Engineer: The target is a Rieske domain-containing protein from Sphingobacteriaceae.

Target sequence: MKKTAVLAIGIFLLVSCAKEDSGVPDVYVNYRFLDVEYESKRDENGLFMVSGQGVAGLMIYRISSGNYVAFDRCSTVNPGQKCAVKAEEGSAFTVIDPCSGAKFSVIDGAPAKAPAKKALKKYNVSPAVGGGYTVIN

Starting nanobody, numbered sequentially: QVQLQESGGGLVQAGGSLRLSCVASGRIPDDARNVWFRQAPGKERKFVAAIHRDNELYAESVKGRFTISRDNAKNTVHLQMNSLKPEDTAVYYCHSFNLKGGLDYWGKGTQVTVSS

Here is the predicted structure of the unmutated complex.
């Protein structure tokens, strides 16, 4: 009982310091990928788009060797519409919500152009046992 | 092979300005992506600003105050930091990489301290 309470308190403090409310629903995500899969499927801007995961798909971007960020592609302008952000030709660091014209950073998911006001929903990416990485909600 | 070296950090009062430079010891491709990150004590490293060709991106917390630029002739990337706040206090790291080449270079960091 006491050990479990201490662990819960510690975990809560760490997690609560980094969270933002995007308005995008929480859904189950447990998606595994390898460096070679990322490299073969990313576009010219470093974006690896995964359909069928999360609310509107995943956007995976390699920040540095062994270090990836992942976001739900669901635009935060009107999350109920589930409009998926897309890559733009010539745009190295942003994705566009084609429904509203809003733009978001690929690096931290933050609003980059109106009417975006909330960041994209971010998922945790961590090394997987046996190799590769796991995207987890 | 290539080393990045940050300079221009230091102690400054709130409202002041600093200009950081990141100089590469060897050739960096013109198509490289150059990013500034910062890390405050006990915190995770966070994105600050990025440049690739004529594309620029800024973290919301620095937009309008910081400007990234690149001097290809001098193999240098700059971060002009204006209207500094105590919350800008951190070690600032420059990062350069090229998607096609898989190259990934980091500087050792430069301390920026903003006093109130």

Analyst: Every structure and binding outcome here is a prediction from modeled complexes, not a measurement.

Engineer: How does the nanobody fare with H52K in CDR2 and G102N in CDR3?

Analyst: It ranks higher than the start and becomes the reference, carrying both edits forward. Lys52 lies against the target's Ala92 and Phe93, as histidine did, and position 102 makes no lasting contact before or after. Elsewhere, the binder's Arg33 and Phe97 engage the target's Tyr61, while some framework packing disappears. That shift may help, but neither edit can be credited alone.

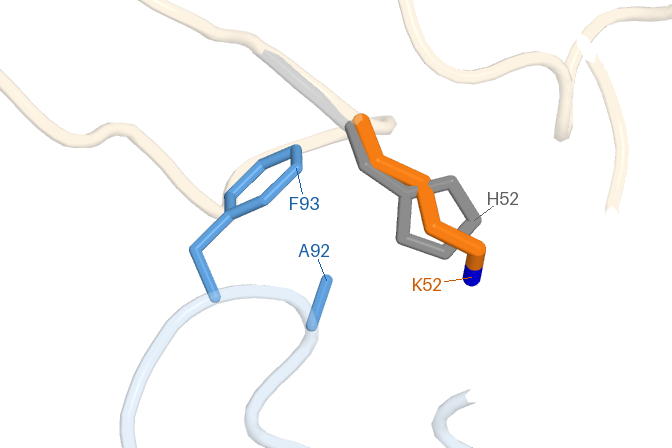
H52K beside Ala92 and Phe93, with the old side chain gray, the new one orange and target residues blue. Here and below, any dashes link polar atoms that lie close in one sampled model; the text goes by what most predictions agree on, which may be fewer bonds.

Engineer: What about A50L and K52F, both in CDR2?

Analyst: This mutant ranks far worse, so the reference stays. Ala50 and Lys52 both touch the target's Phe93, but with leucine and phenylalanine there is no reliable binding pose to inspect. Two bulky groups beside the same ring may crowd it, even though their hydrophobic chemistry looks compatible.

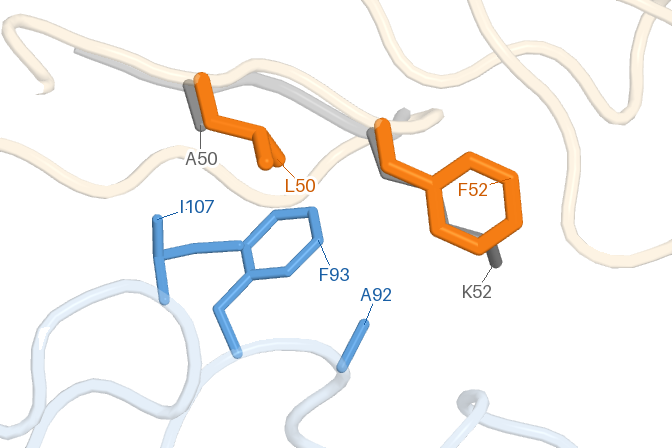
K52F and A50L near the target's Ala92, Phe93 and Ile107.

Engineer: And tyrosines in CDR3, with H95Y and F97Y?

Analyst: They rank lower and are dropped. His95 hydrogen-bonds to the backbone of the target's Ile63, whereas Tyr95 just rests against Ser64. Tyr97 trades phenylalanine's packing on the target's Tyr61 and Ile63 for a hydrogen bond to Tyr61. The binder's Arg33 loses its own bond to that tyrosine, and Asp104 loses its bond to the target's Ser65 backbone, so the added hydroxyls may disrupt more than they supply.

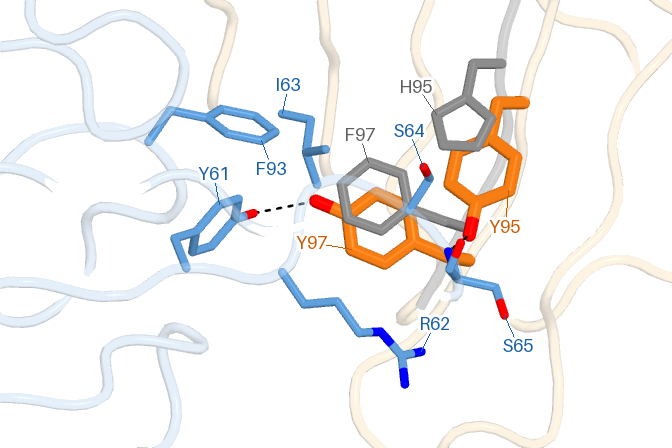
F97Y and H95Y beside the target's Tyr61 to Ser65 stretch and Phe93.

Engineer: What happens with I51V and L57Y in CDR2?

Analyst: The pair underperforms in silico by a wide margin. Position 51 only grazes the target's Phe93 either way. Tyr57 keeps leucine's contacts with the target's Phe93 and Ser105, and reaches Thr94 and Ala112 as well. The contacts don't explain the drop, but they show that touching more of the target need not improve a design.

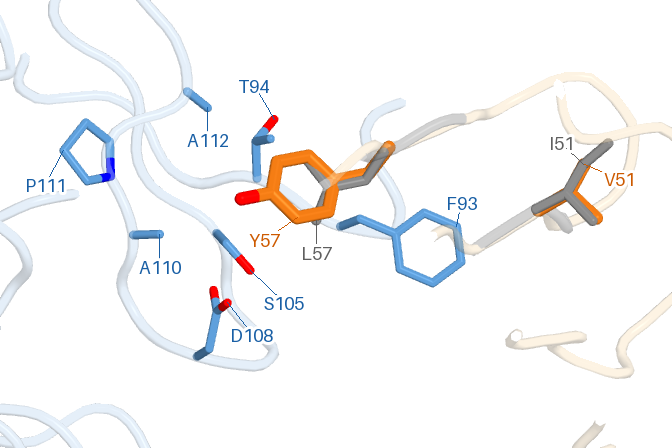
L57Y and I51V with target residues including Phe93, Thr94, Ser105 and Ala112.

Engineer: Suppose CDR2 takes A50N and L57D instead.

Analyst: That ranks far below the reference, with no dependable pose. Ala50 and Leu57 give the target's Phe93 nonpolar neighbors. An amide and a carboxylate would have to shed water to sit there, and an aromatic ring probably offers little in return.

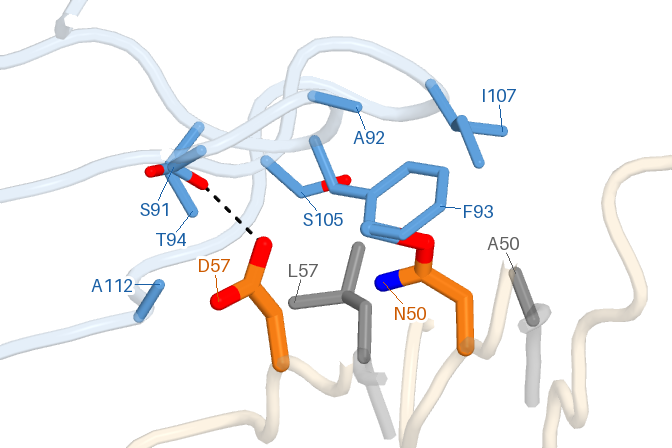
L57D and A50N near the target's Phe93, Ser105 and Ile107.

Engineer: How about A50P in CDR2 with L99I in CDR3?

Analyst: The ranking is much worse. Pro50 keeps alanine's contact with the target's Phe93 and adds Ile107. Ile99 preserves leucine's packing on the target's Arg42, Asn45 and Gly46 and its backbone bond to Arg62, while adding Tyr61. However, the binder's Lys52 and Asn55 both leave the target's Ala92. Proline may distort the strand leading into CDR2, though isoleucine could also contribute.

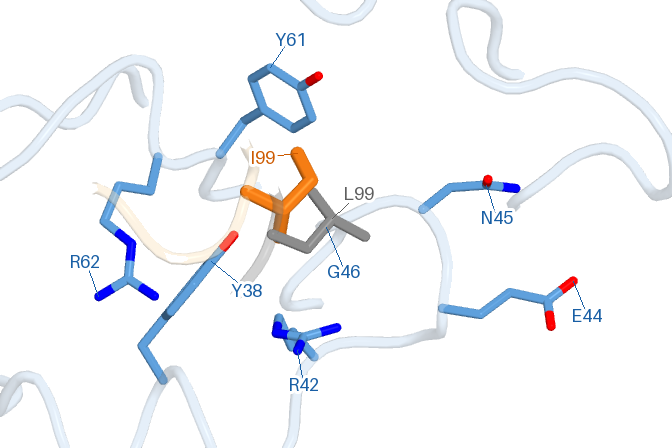
L99I with target residues including Arg42, Asn45, Gly46, Tyr61 and Arg62.

Engineer: What do R33Y in CDR1 and D104P in CDR3 do?

Analyst: They rank far lower, and the complex has no trustworthy pose. In the reference, Arg33 hydrogen-bonds to the target's Tyr61 and leans on Phe93, while Asp104 sits against its Ser64 and Ser65 and bonds to the Ser65 backbone. Tyrosine lacks arginine's flexibility and proline cannot donate a hydrogen bond or offer a carboxylate, so either edit could be costly.

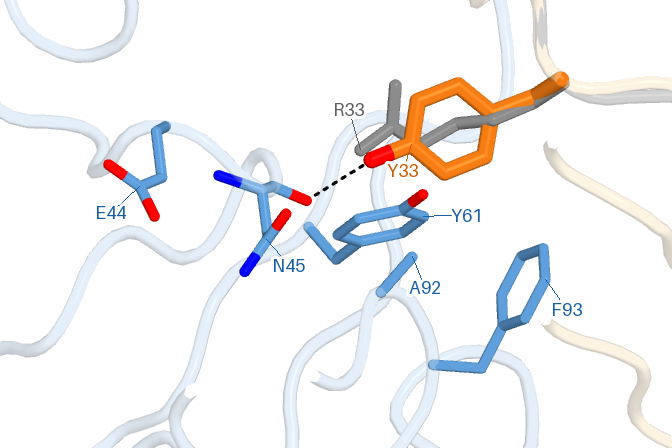
R33Y near the target's Glu44, Asn45, Tyr61, Ala92 and Phe93.

Engineer: Where do K52R in CDR2 and N98H in CDR3 land?

Analyst: This mutant outperforms the reference in silico and replaces it, with both edits kept. Arg52 retains lysine's packing on the target's Ala92 and Phe93 and adds a hydrogen bond to Asn45. Position 98 has no persistent contact as either residue. The binder's Arg33 gains bonds to the backbone of the target's Arg62 and Ile63, while His95 gives up its bond to Ile63. The richer polar network plausibly helps, but the edits' shares are unknown.

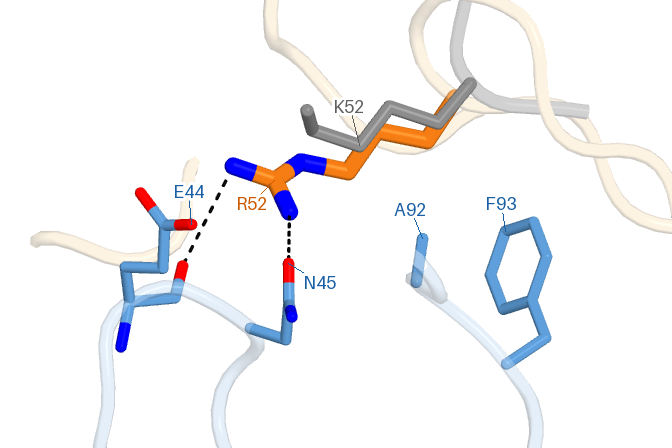
K52R beside the target's Glu44, Asn45, Ala92 and Phe93.

Engineer: From there, what about R33P in CDR1 and F97I in CDR3?

Analyst: They rank much lower than the new reference. Pro33 still touches the target's Phe93 but loses arginine's hydrogen bonds to Tyr61 and the Arg62 and Ile63 backbone. Ile97 only brushes the target's Arg62 and Ser64, where phenylalanine packed. The binder's Asn102 picks up a bond to the target's Ser65, apparently too little to compensate.

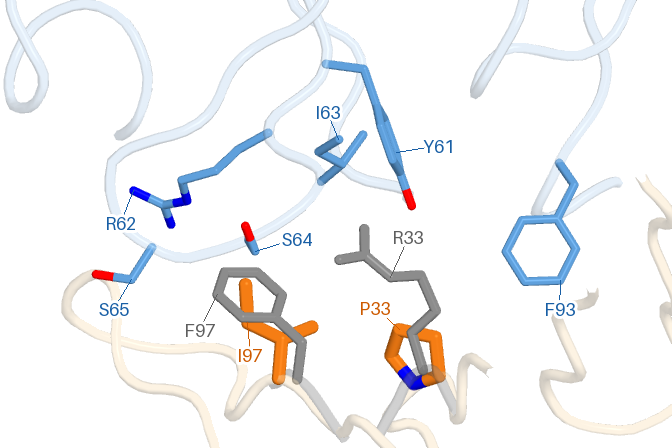
R33P and F97I with the target's Tyr61 to Ser65 stretch and Phe93.

Engineer: And A50D in CDR2 together with D104E in CDR3?

Analyst: That combination ranks far worse and yields no convincing pose. Asp50 would put a charge where alanine meets the target's Phe93. Glu104 keeps aspartate's charge, but its extra length could misalign the hydrogen bonds to the target's Ser65. Both explanations remain inferences.

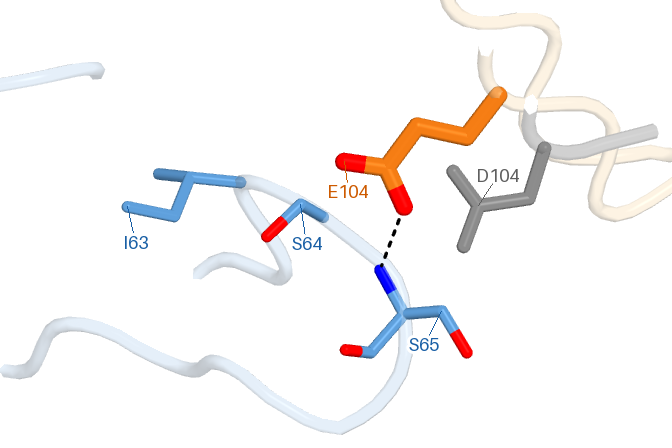
D104E near the target's Ile63, Ser64 and Ser65.

Engineer: How do R33F in CDR1 and H95T in CDR3 compare?

Analyst: They underperform heavily in silico. Phe33 packs against the target's Asn45 and Phe93, but its ring cannot supply arginine's hydrogen bonds. The shorter Thr95 loses histidine's contact with the target's Ser64. Nonpolar packing seems a poor substitute for polar pairing with this target strand.

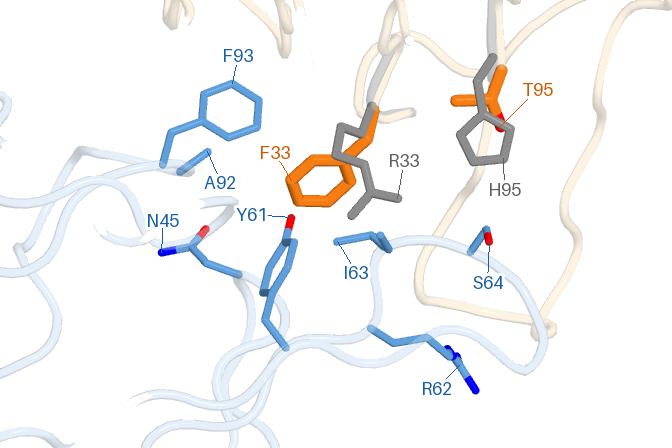
R33F and H95T with target residues including Asn45, Tyr61, Ser64 and Phe93.

Engineer: What about R33H in CDR1 with A50G in CDR2?

Analyst: The mutant ranks far beneath the reference. His33 can form hydrogen bonds in principle, yet keeps only the contact with the target's Phe93, perhaps because it is too short to reach the strand. Gly50 hardly meets Phe93 without alanine's methyl group, and the binder's Leu57 loses the target's Ile107.

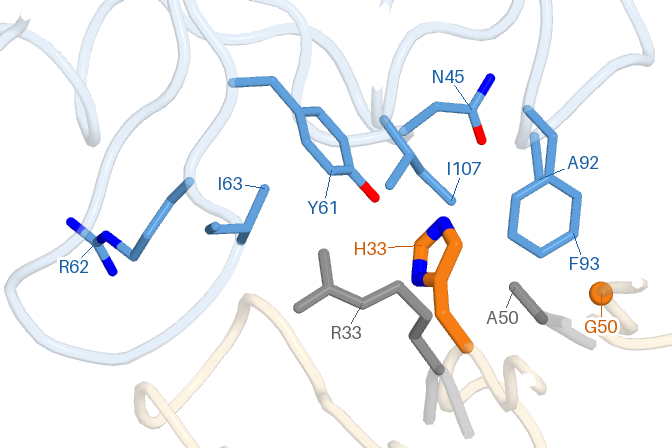
R33H and A50G with target residues including Tyr61, Arg62, Ile63, Phe93 and Ile107.

Engineer: What comes of R52K in CDR2 and F97L in CDR3?

Analyst: These rank better, and the mutant becomes the reference. The restored Lys52 keeps arginine's contacts with the target's Ala92, Phe93 and Asn45, and adds a hydrogen bond to the Glu44 backbone. Leu97 only skims the target's Arg62 and Ile63, giving up phenylalanine's packing, while framework Trp106 regains the target's Ser64. Lysine made neither hydrogen bond earlier, so its fit probably depends on the surrounding residues.

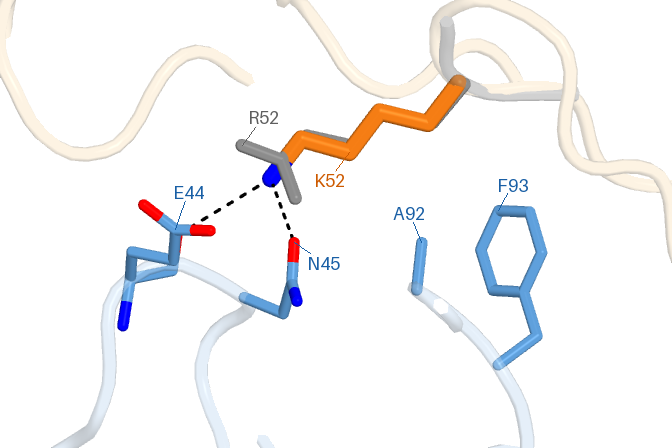
R52K beside the target's Glu44, Asn45, Ala92 and Phe93.

Engineer: And R33V in CDR1 with I51V in CDR2?

Analyst: That ranks lower, so neither is kept. Val33 touches the target's Phe93 but lacks arginine's bonds to Tyr61 and the Arg62 and Ile63 backbone. Position 51 stays at the fringe of Phe93. The lost bonds are the likelier cause, although I51V is never tested alone.

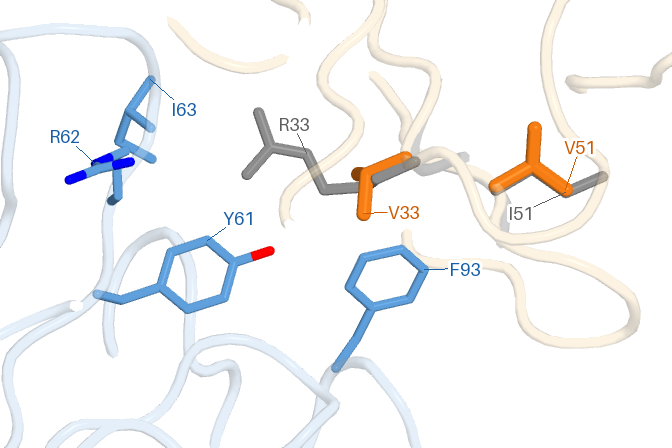
R33V and I51V near the target's Tyr61, Arg62, Ile63 and Phe93.

Engineer: How does CDR3 respond to L97A and D104A?

Analyst: The design ranks much worse. Position 97 makes only glancing contact before and after. Ala104 still meets the target's Ser64 but loses aspartate's hydrogen bond to the Ser65 backbone. That bond may matter, and leucine might also support the loop's shape.

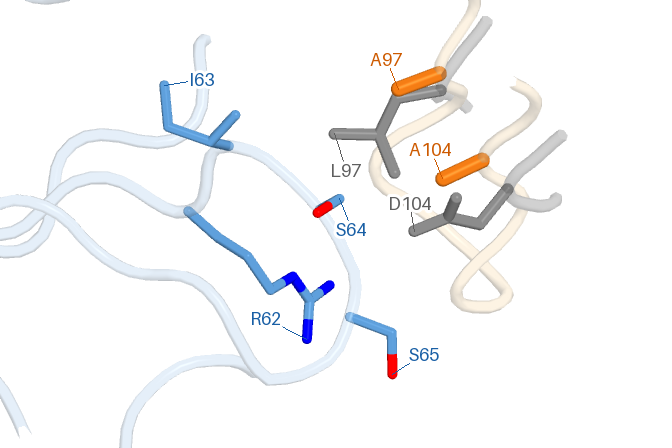
D104A and L97A beside the target's Arg62, Ile63, Ser64 and Ser65.

Engineer: What about N55S in CDR2 and L97R in CDR3?

Analyst: In silico, the pair greatly underperforms. Ser55 keeps asparagine's bond to the target's Ala92 backbone and its packing on Ala92 and Phe93, but loses Ser91. Unlike the lightly touching leucine, Arg97 forms a salt bridge with the target's Glu39, yet it also approaches the positive Arg62. Repulsion may outweigh the new ion pair, though the smaller serine could share the cost.

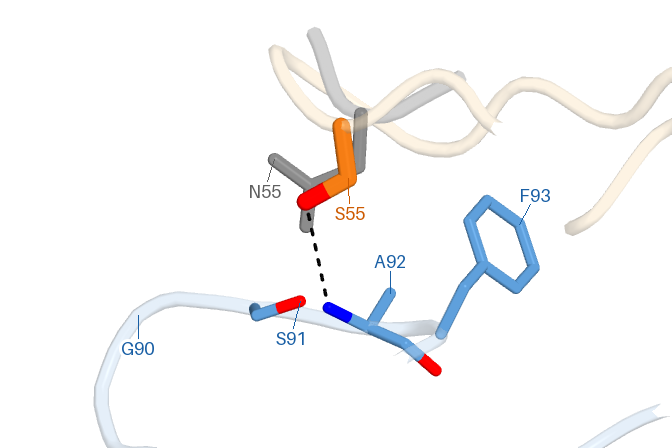
N55S beside the target's Gly90, Ser91, Ala92 and Phe93.

Engineer: Which design ranks highest overall?

Analyst: The one carrying H52K, F97L, N98H and G102N. It ranks far better than the start, and its interface is predicted with confidence.

Final sequence: QVQLQESGGGLVQAGGSLRLSCVASGRIPDDARNVWFRQAPGKERKFVAAIKRDNELYAESVKGRFTISRDNAKNTVHLQMNSLKPEDTAVYYCHSLHLKGNLDYWGKGTQVTVSS

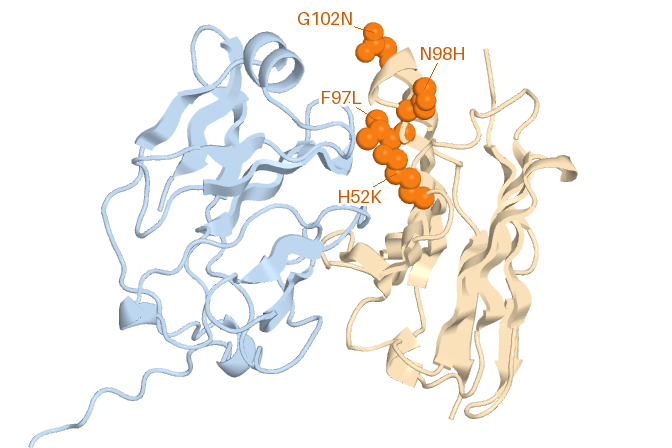
The whole final complex, with the target pale blue, the binder pale orange and side chains differing from the start as orange spheres.

Engineer: So what does this target want from a binder?

Analyst: The predictions favor compact packing around the target's Phe93, from the binder's Ala50 and Leu57, with Asn55 bonding to the target's Ala92 backbone. Position 52 suits a long, positive side chain that lies along Phe93 and reaches the target's Asn45.

Along the target's Tyr61 to Ser65 stretch, they favor well-placed polar groups: the binder's Arg33 for Tyr61 and the neighboring backbone, His95 against Ser64, and Asp104 for the Ser65 backbone. Leucine or phenylalanine fits at 97. The binder's Leu99 covers the target's Arg42, while framework Phe37, Phe47 and Trp106 meet its Ile63, Ile107 and Ser64, respectively.

They disfavor replacing Arg33 or Asp104, changing Ala50's size or polarity, putting acids beside the target's Phe93, and adding positive charge near its Arg62. Since every mutant pairs two edits, these are patterns across designs, and no single edit's effect is isolated.